# Changes to a minibinder along the strands of YitH

An arginine on one strand of the target met three parts of the starting binder at once: the backbone of a loop, a phenylalanine on a strand and a glutamate on a helix. The target was the N-acetyltransferase domain of YitH, an uncharacterized protein from Bacillus subtilis.

Target sequence: DELIKLHEEHVSGLLRLCGQAGWPDYGEQELKLLVQQGRFFGYQNVSGDIISCIGLFLFGRLTSIGLVIVDKEYQRLGLGRRMVNACITQTDENTAIRLCATKEGLPLYEKAGFHTAGSVRKYSCHSFQPYTKKLD

Starting binder, 77 residues: QSFSLWLWEGEIPVTPGVWEVFVVEEEVDLDDEEGEPTPEEVLELAERIVETLPPEVVAEMEASGQFRGLRARRRRR

The predicted pose of the binder on its target:
Amino acid sequence: DELIKLHEEHVSGLLRLCGQAGWPDYGEQELKLLVQQGRFFGYQNVSGDIISCIGLFLFGRLTSIGLVIVDKEYQRLGLGRRMVNACITQTDENTAIRLCATKEGLPLYEKAGFHTAGSVRKYSCHSFQPYTKKLD
Amino acid sequence: QSFSLWLWEGEIPVTPGVWEVFVVEEEVDLDDEEGEPTPEEVLELAERIVETLPPEVVAEMEASGQFRGLRARRRRR
């Protein structure tokens, strides 16, 4: 029941959660880098499997929260809220805290004290060729 | 090759002690040949936006993967 700090050895668990959440853009190499650059935390089940994660990234006066994922079988048990609250207590009171949320996840953050400041538009392109030129 | 890019709408302040959430309101599939903007236009817009952002926000975008693809492509050069 304690939130544990995640390390490189937990990256396979993070990869599984990202795949379950439909975020295939996070591969093994990228997750290793993110774990090295940030502070990741999560819960484990009785078997020791990682069933949730949250990342905390400190950029001086700005702290970003990301990769907030809860295993589908463990959702609606308050784990997301518990992780967010725990991460908030680790931040300096004078630091800005920012994150992006889906509409489904928004109530979690509003209840934690976040104010909706705007919106984000996500652009995806699967057939892009980096060498394609539009000059001429 | 593919990319995914998240662009904020509105001001992006870094205000001490303020907790802000940005909501994903729309997802745009640029592979739609009839759609605008084109992938190239989106990437050019993203580059201009990055030039106007505070360093903390740029670092956040890079670490969170919000400019994935664009940053990786530029760093390989």

That arginine was target R98. The binder's strands paired with target residues 97–101 and 115–125, while its first helix covered target Y123 and F128 and its second lay against target F59. None of these binders was made or assayed; all structures and binding outcomes were computed. Each round changed the working design, meaning the best one so far.

## Round 1: S2R/W8M/V28D

Binder S2 had touched target H126, W8 had rested on target C100 and V120, and V28 had lain against target R121 and Y123. With these changes introduced, binding was predicted to weaken greatly, and the starting design was kept. The variant could not be placed reliably. Aspartate suits strands poorly and may have disrupted pairing, but no change was isolated.

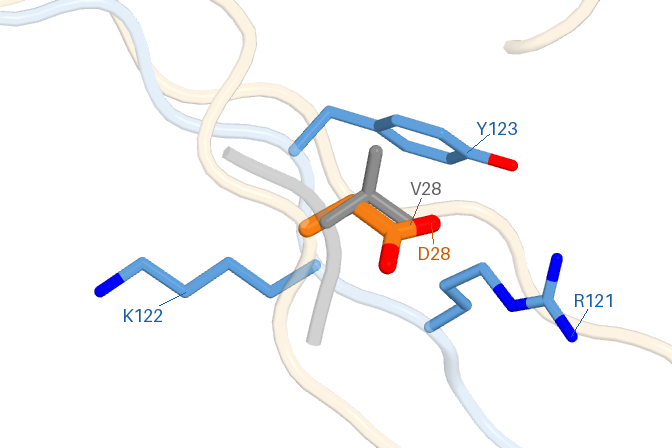
V28D beside target R121, K122 and Y123, with the old side chain gray, the new one orange and target residues blue. Throughout, dashed lines are the polar contacts of just the one model drawn; the discussion ignores those that don't recur across predictions.

## Round 2: E27H

E27, on the binder's third strand, had leaned on target K122. Once histidine took its place, binding was expected to stay about level with the working design, which was retained. Histidine kept that contact and hydrogen-bonded to target S124, while binder W6 left target C100. The extra bond apparently brought no net benefit.

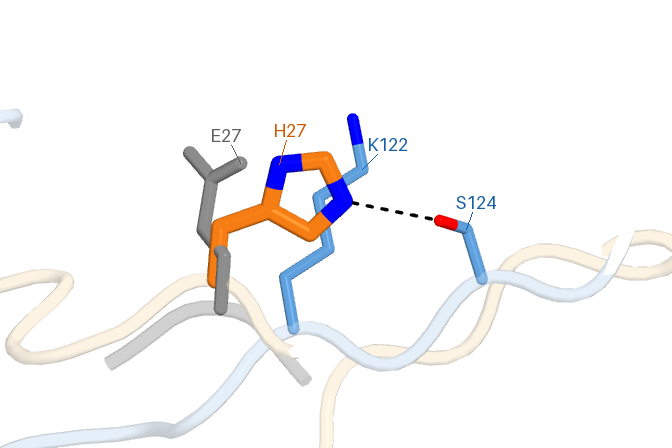
E27H with target K122 and S124.

## Round 3: A59V

A59, in the binder's second helix, had touched target F59. Against the working design, A59V was predicted to leave binding essentially unchanged, and it was not adopted. Valine met the same ring, with some contacts gained and lost elsewhere. The spot seemed to accept extra bulk without rewarding it.

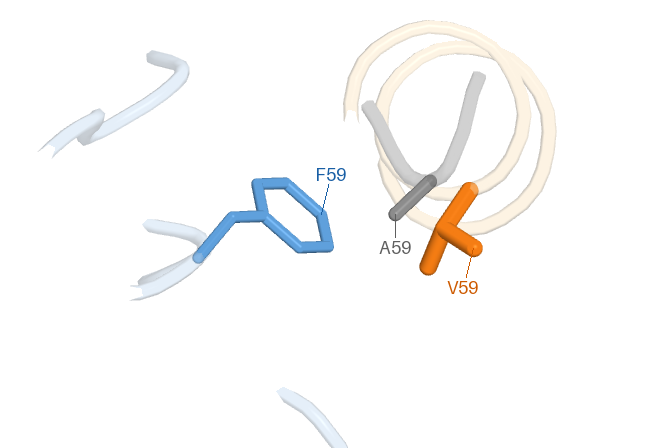
A59V next to target F59.

## Round 4: L7P

L7, in the binder's first strand, had made a backbone hydrogen bond with target R121 and rested against target Y123. With proline introduced, predicted binding weakened, and leucine stayed. No dependable bound structure emerged. Proline lacks a backbone amide hydrogen and restricts the chain's shape, so it probably disturbed the strand pairing.

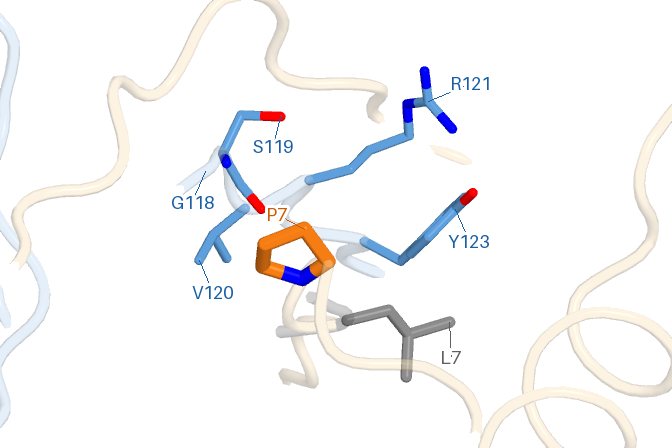
L7P laid onto the earlier design's pose, near target V120, R121 and Y123.

## Round 5: F22K/E26K/L30I

Binder F22 had sat among target R98, A117, G118 and V120. Binder E26 had formed a salt bridge with target R121, and L30 had contacted target Y123 through C125. Once all three were replaced, binding was expected to decrease, and the set was dropped. Its position on the target was uncertain. Lysines near target arginines may have caused repulsion, though the individual effects remained unknown.

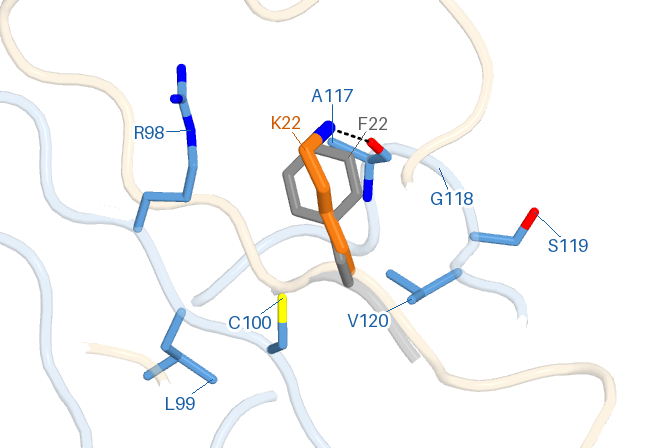
F22K among target R98, C100, A117 and V120.

## Round 6: F3Y

F3, on the binder's first strand, had nestled against target C125 and F128. Against the working design, F3Y was predicted to make a poorer binder, so phenylalanine remained. The modelled complex was too uncertain to supply contacts. Tyrosine adds only a hydroxyl, which may have lacked room or a partner in this nonpolar patch.

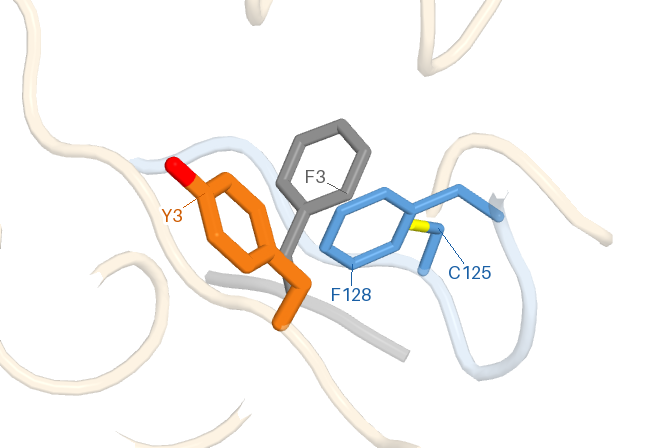
F3Y beside target C125 and F128.

## Round 7: E26L

E26, on the binder's third strand, had a salt bridge to target R121 and a backbone bond to target K122. With leucine introduced, modelled binding stayed about the same, and the working design stood. Leucine preserved the backbone bond and still lay along the arginine, suggesting that this salt bridge was dispensable.

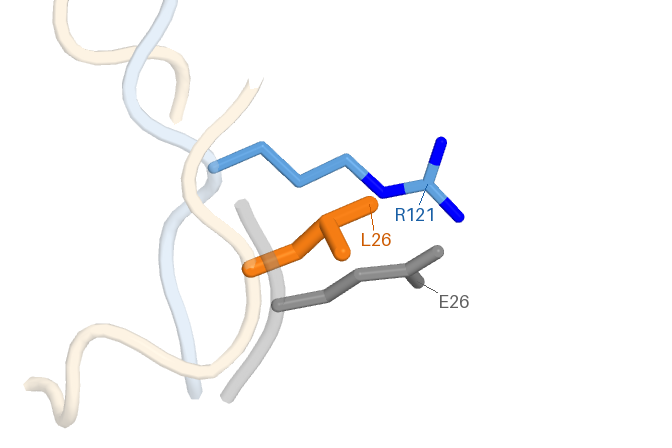
E26L alongside target R121.

## Round 8: W6V/V28L/D31Y

Binder W6 had covered target C100, V120 and K122, V28 had met target R121 and Y123, and loop residue D31 had hydrogen-bonded to target H126 and S127. Once this variant was considered, expected binding fell far below that of the working design, and it was discarded. No credible placement was found. Losing either the tryptophan's broad surface or the aspartate's bonds could have contributed.

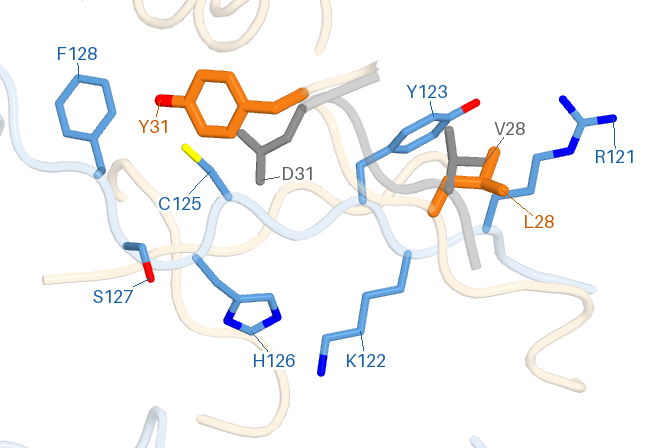
V28L and D31Y with target R121, Y123, C125, H126 and S127.

## Round 9: F22T

F22, on the binder's second strand, had paired its backbone with target L99 and A101 and set its ring against target R98, A117, G118 and V120. Against the working design, F22T was predicted to make a far better binder, and it was carried forward.

Threonine kept the pairing, touched target C100, S119 and V120, and hydrogen-bonded to target R98 and the backbone of target A117. A small, strand-favoring side chain probably suited this position because it satisfied polar groups that the ring could only cover. Binder E26 lost its salt bridge in the process.

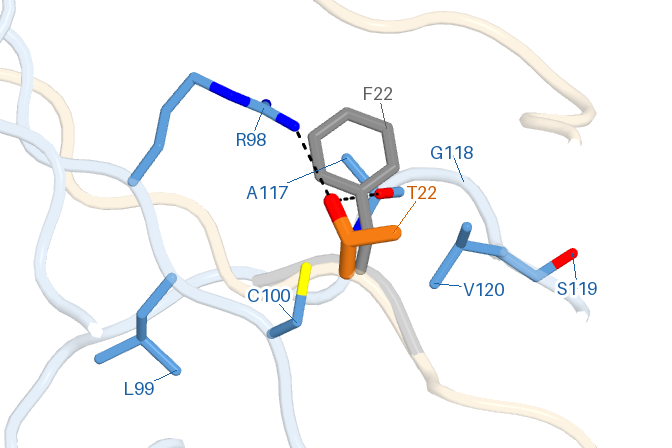
F22T amid target R98, C100, A117, S119 and V120.

## Round 10: E25N

Binder loop residue E25 had formed a salt bridge with target K103 and touched target S119 and R121. With asparagine introduced, binding was predicted to weaken sharply, and glutamate was kept. Asparagine retained target S119 and the backbone bond to target V120 but lost both basic partners. Removing the charge and shortening the side chain may both have mattered.

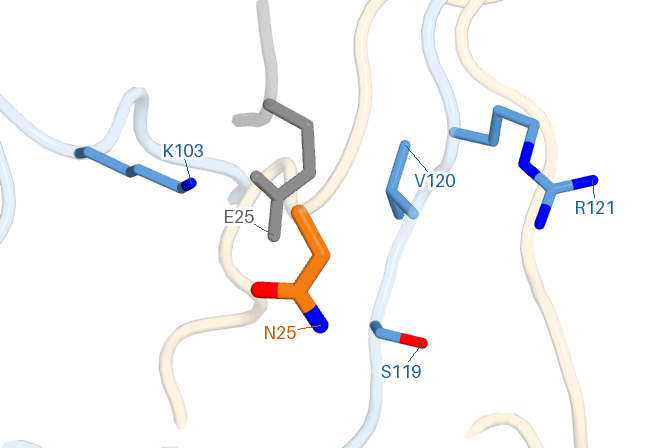
E25N near target K103, S119, V120 and R121.

## Round 11: T22M

Binder T22 had hydrogen-bonded to target R98 and the backbone of target A117. Once methionine replaced it, binding was expected to decrease greatly, so threonine stayed. Methionine preserved the strand pairing and contacted target C100, A117, G118 and V120, but those polar bonds disappeared. As with phenylalanine, nonpolar bulk seemed a poor substitute for a well-placed hydroxyl.

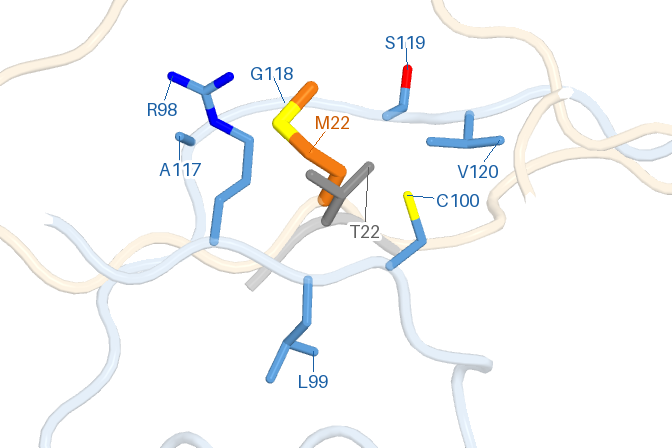
T22M with target R98, C100, A117, G118 and V120.

## Round 12: V14E

V14, in a binder loop, had only grazed target L62 and A96. Against the working design, V14E was predicted to make a much poorer binder and was set aside. It had no trustworthy bound arrangement. A charge beside nonpolar residues may have been costly, but such light contacts did not explain the size of the loss.

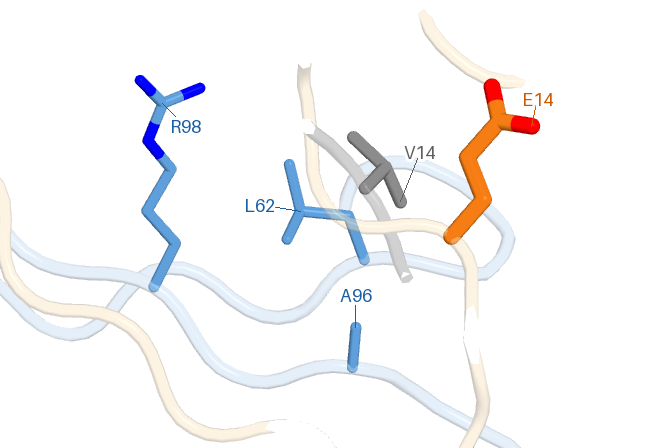
V14E near target L62, A96 and R98.

## Round 13: S2Y

S2, near the binder's amino terminus, had rested on target H126. With tyrosine introduced, computed binding weakened greatly, and serine was retained. Tyrosine hydrogen-bonded to target D25 and touched target S124 and H126, while binder Q1, S4 and W6 lost contacts with target P130, S124 and R121, respectively. Accommodating the ring may have shifted the first strand unfavorably.

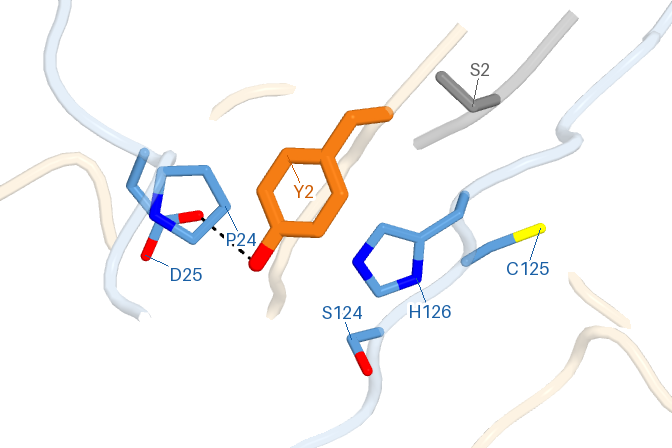
S2Y with target D25, S124 and H126, the old binder laid onto the new pose.

## Round 14: E20T

E20, on the binder's second strand, had paired with the backbone of target I97 and L99 and touched target A117. Once threonine was substituted, binding was expected to increase, and E20T joined F22T in the working design. The contacts were the same and did not explain the gain. Threonine's preference for strands may have steadied the existing pairing.

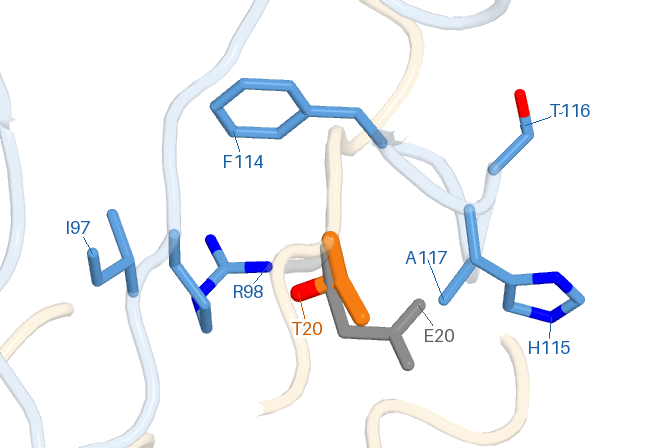
E20T beside target I97, R98 and A117.

## Round 15: Q1R/L7G/E25L

Binder Q1 had made backbone bonds with target S127 and F128, L7 had touched target Y123, and E25 had formed salt bridges with target K103 and R121. Against the working design, the combination was predicted to bind far more poorly and was rejected.

Binder R1 lost the bond to target S127, G7 no longer reached target Y123, and L25 lay on target S119 and R121 without salt bridges. Glycine may also have loosened the first strand, though this round could not separate the effects.

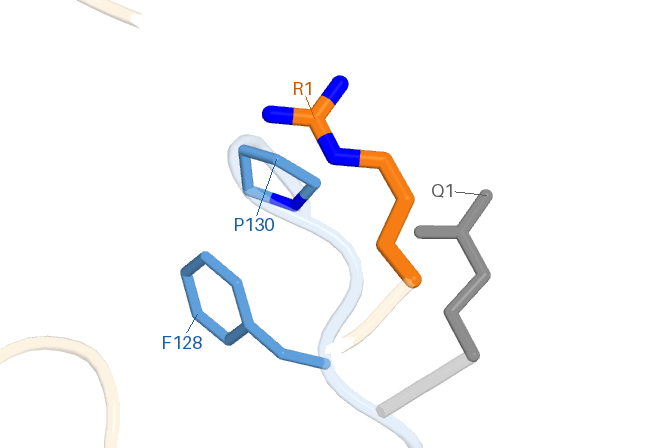
Q1R with target F128 and P130, the old binder laid onto the new pose.

## Round 16: E25L

Here only binder E25, the charge partner of target K103 and R121, was changed. With leucine introduced, binding was predicted to weaken, and the working design stood. Leucine contacted target S119 and R121 and kept the backbone bond to target V120, which apparently did not repay the lost salt bridges. The milder loss suggested that Q1R, L7G or both had added to the previous decline.

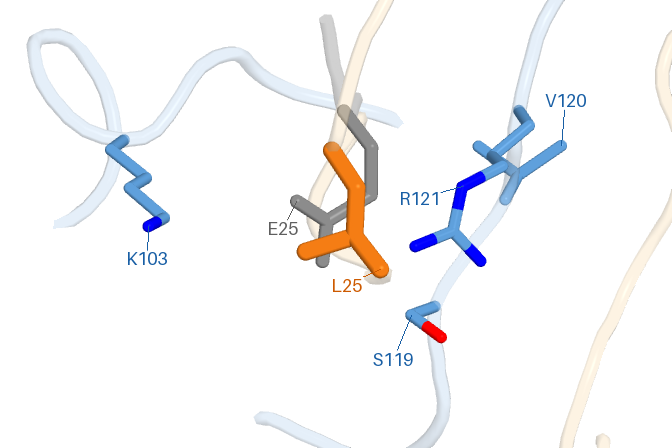
E25L near target K103, S119, V120 and R121.

## Round 17: W6Y

W6, on the binder's first strand, had spanned target V120, R121 and K122. Once tyrosine stood there, binding was expected to decrease, so tryptophan remained. Tyrosine reached target V120 and K122 but not R121. The smaller ring probably covered this stretch of strand less fully.

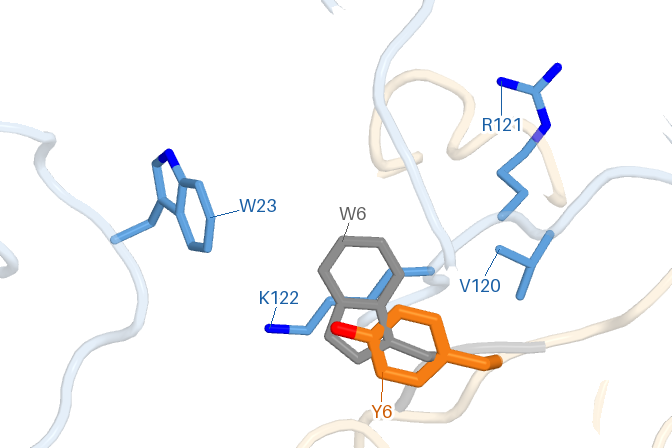
W6Y with target W23, V120, R121 and K122.

## Round 18: E40F

E40, in the binder's first helix, had leaned against target F128. Against the working design, E40F was predicted to leave binding about unchanged and was not kept. Phenylalanine held that contact and also reached target P130 and T132. These loop-side contacts may have been too peripheral to matter.

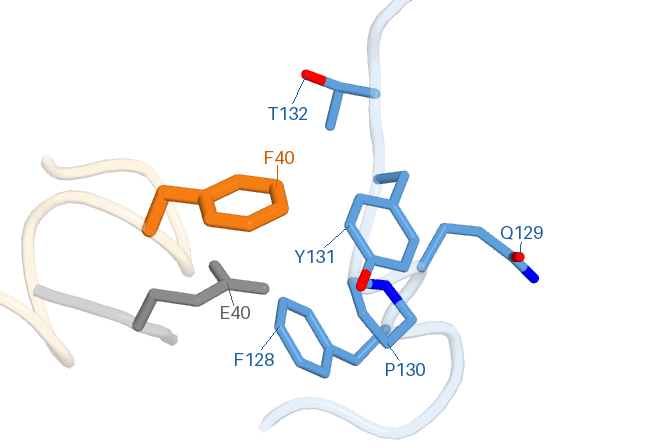
E40F beside target F128, P130 and T132.

## Round 19: W8Y/P13T/E25L

On the binder, first-strand W8 had touched target V120, loop residue P13 had skimmed target A117, and E25 had bridged to target K103 and R121. With the three changes introduced, binding was predicted to improve, and all were carried forward.

Binder Y8 hydrogen-bonded to target R98 and lay against target R98, C100 and V120. Binder T13 only brushed that arginine, and L25 rested on target S119 and R121. Since E25L alone had been unfavorable, W8Y, P13T or both presumably offset or altered its effect. The tyrosine's new bond offered a plausible explanation, but neither change was tried alone.

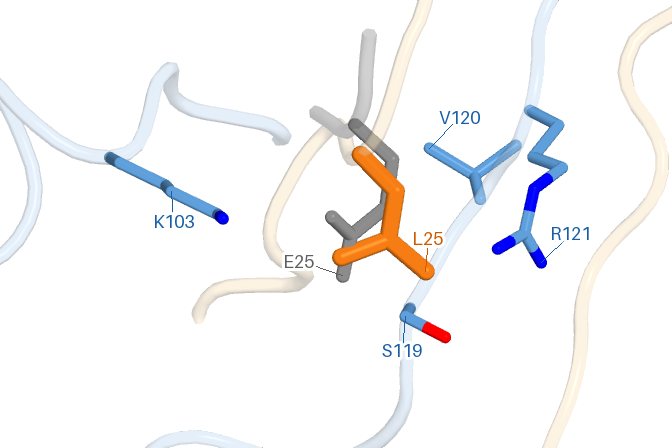
E25L with target K103, S119, V120 and R121.

## The combined design: W8Y/P13T/E20T/F22T/E25L

The design from round 19 was the best overall, with far better predicted binding than the start.

Final sequence: QSFSLWLYEGEITVTPGVWTVTVVLEEVDLDDEEGEPTPEEVLELAERIVETLPPEVVAEMEASGQFRGLRARRRRR

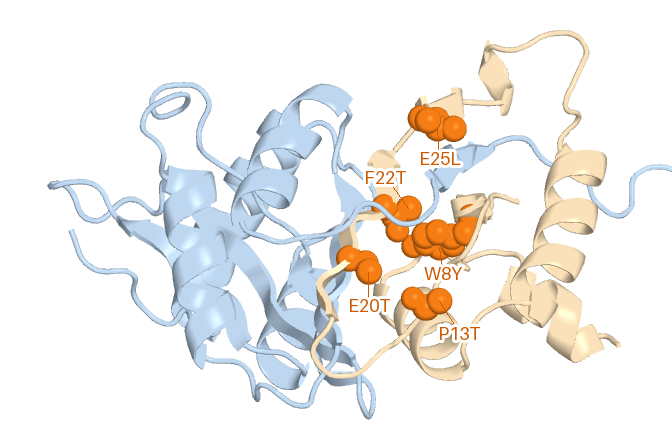
The final complex, with the target pale blue, the binder pale orange and side chains that differ from the start as orange spheres.

## What the target wanted from a binder

The predictions favored a binder that paired its strands with the target's, through binder positions 3–9 and 18–28. Binder W19 and V21 supplied nonpolar packing around target I88, L99 and F114, though neither was varied. Near target R98, the models preferred threonine at binder position 22, where it could hydrogen-bond, and at position 20. Tyrosine at binder position 8 also reached the arginine, but was supported only in combination.

Elsewhere on the binder, the predictions favored keeping a small residue at 2, phenylalanine at 3, tryptophan at 6, leucine at 7 and valine at 14. Glutamate at 25 outperformed both single replacements, and leucine there came out ahead only alongside W8Y/P13T. Positions 26, 27, 40 and 59 tolerated the single changes tried without benefit.

The predictions argued against proline at binder position 7, a negative charge at 14 and nonpolar bulk at 22, and less directly against glycine or aspartate in the paired strands. They favored intact backbone pairing and side chains fitted to nearby polar groups over extra contacts at the edges of the site.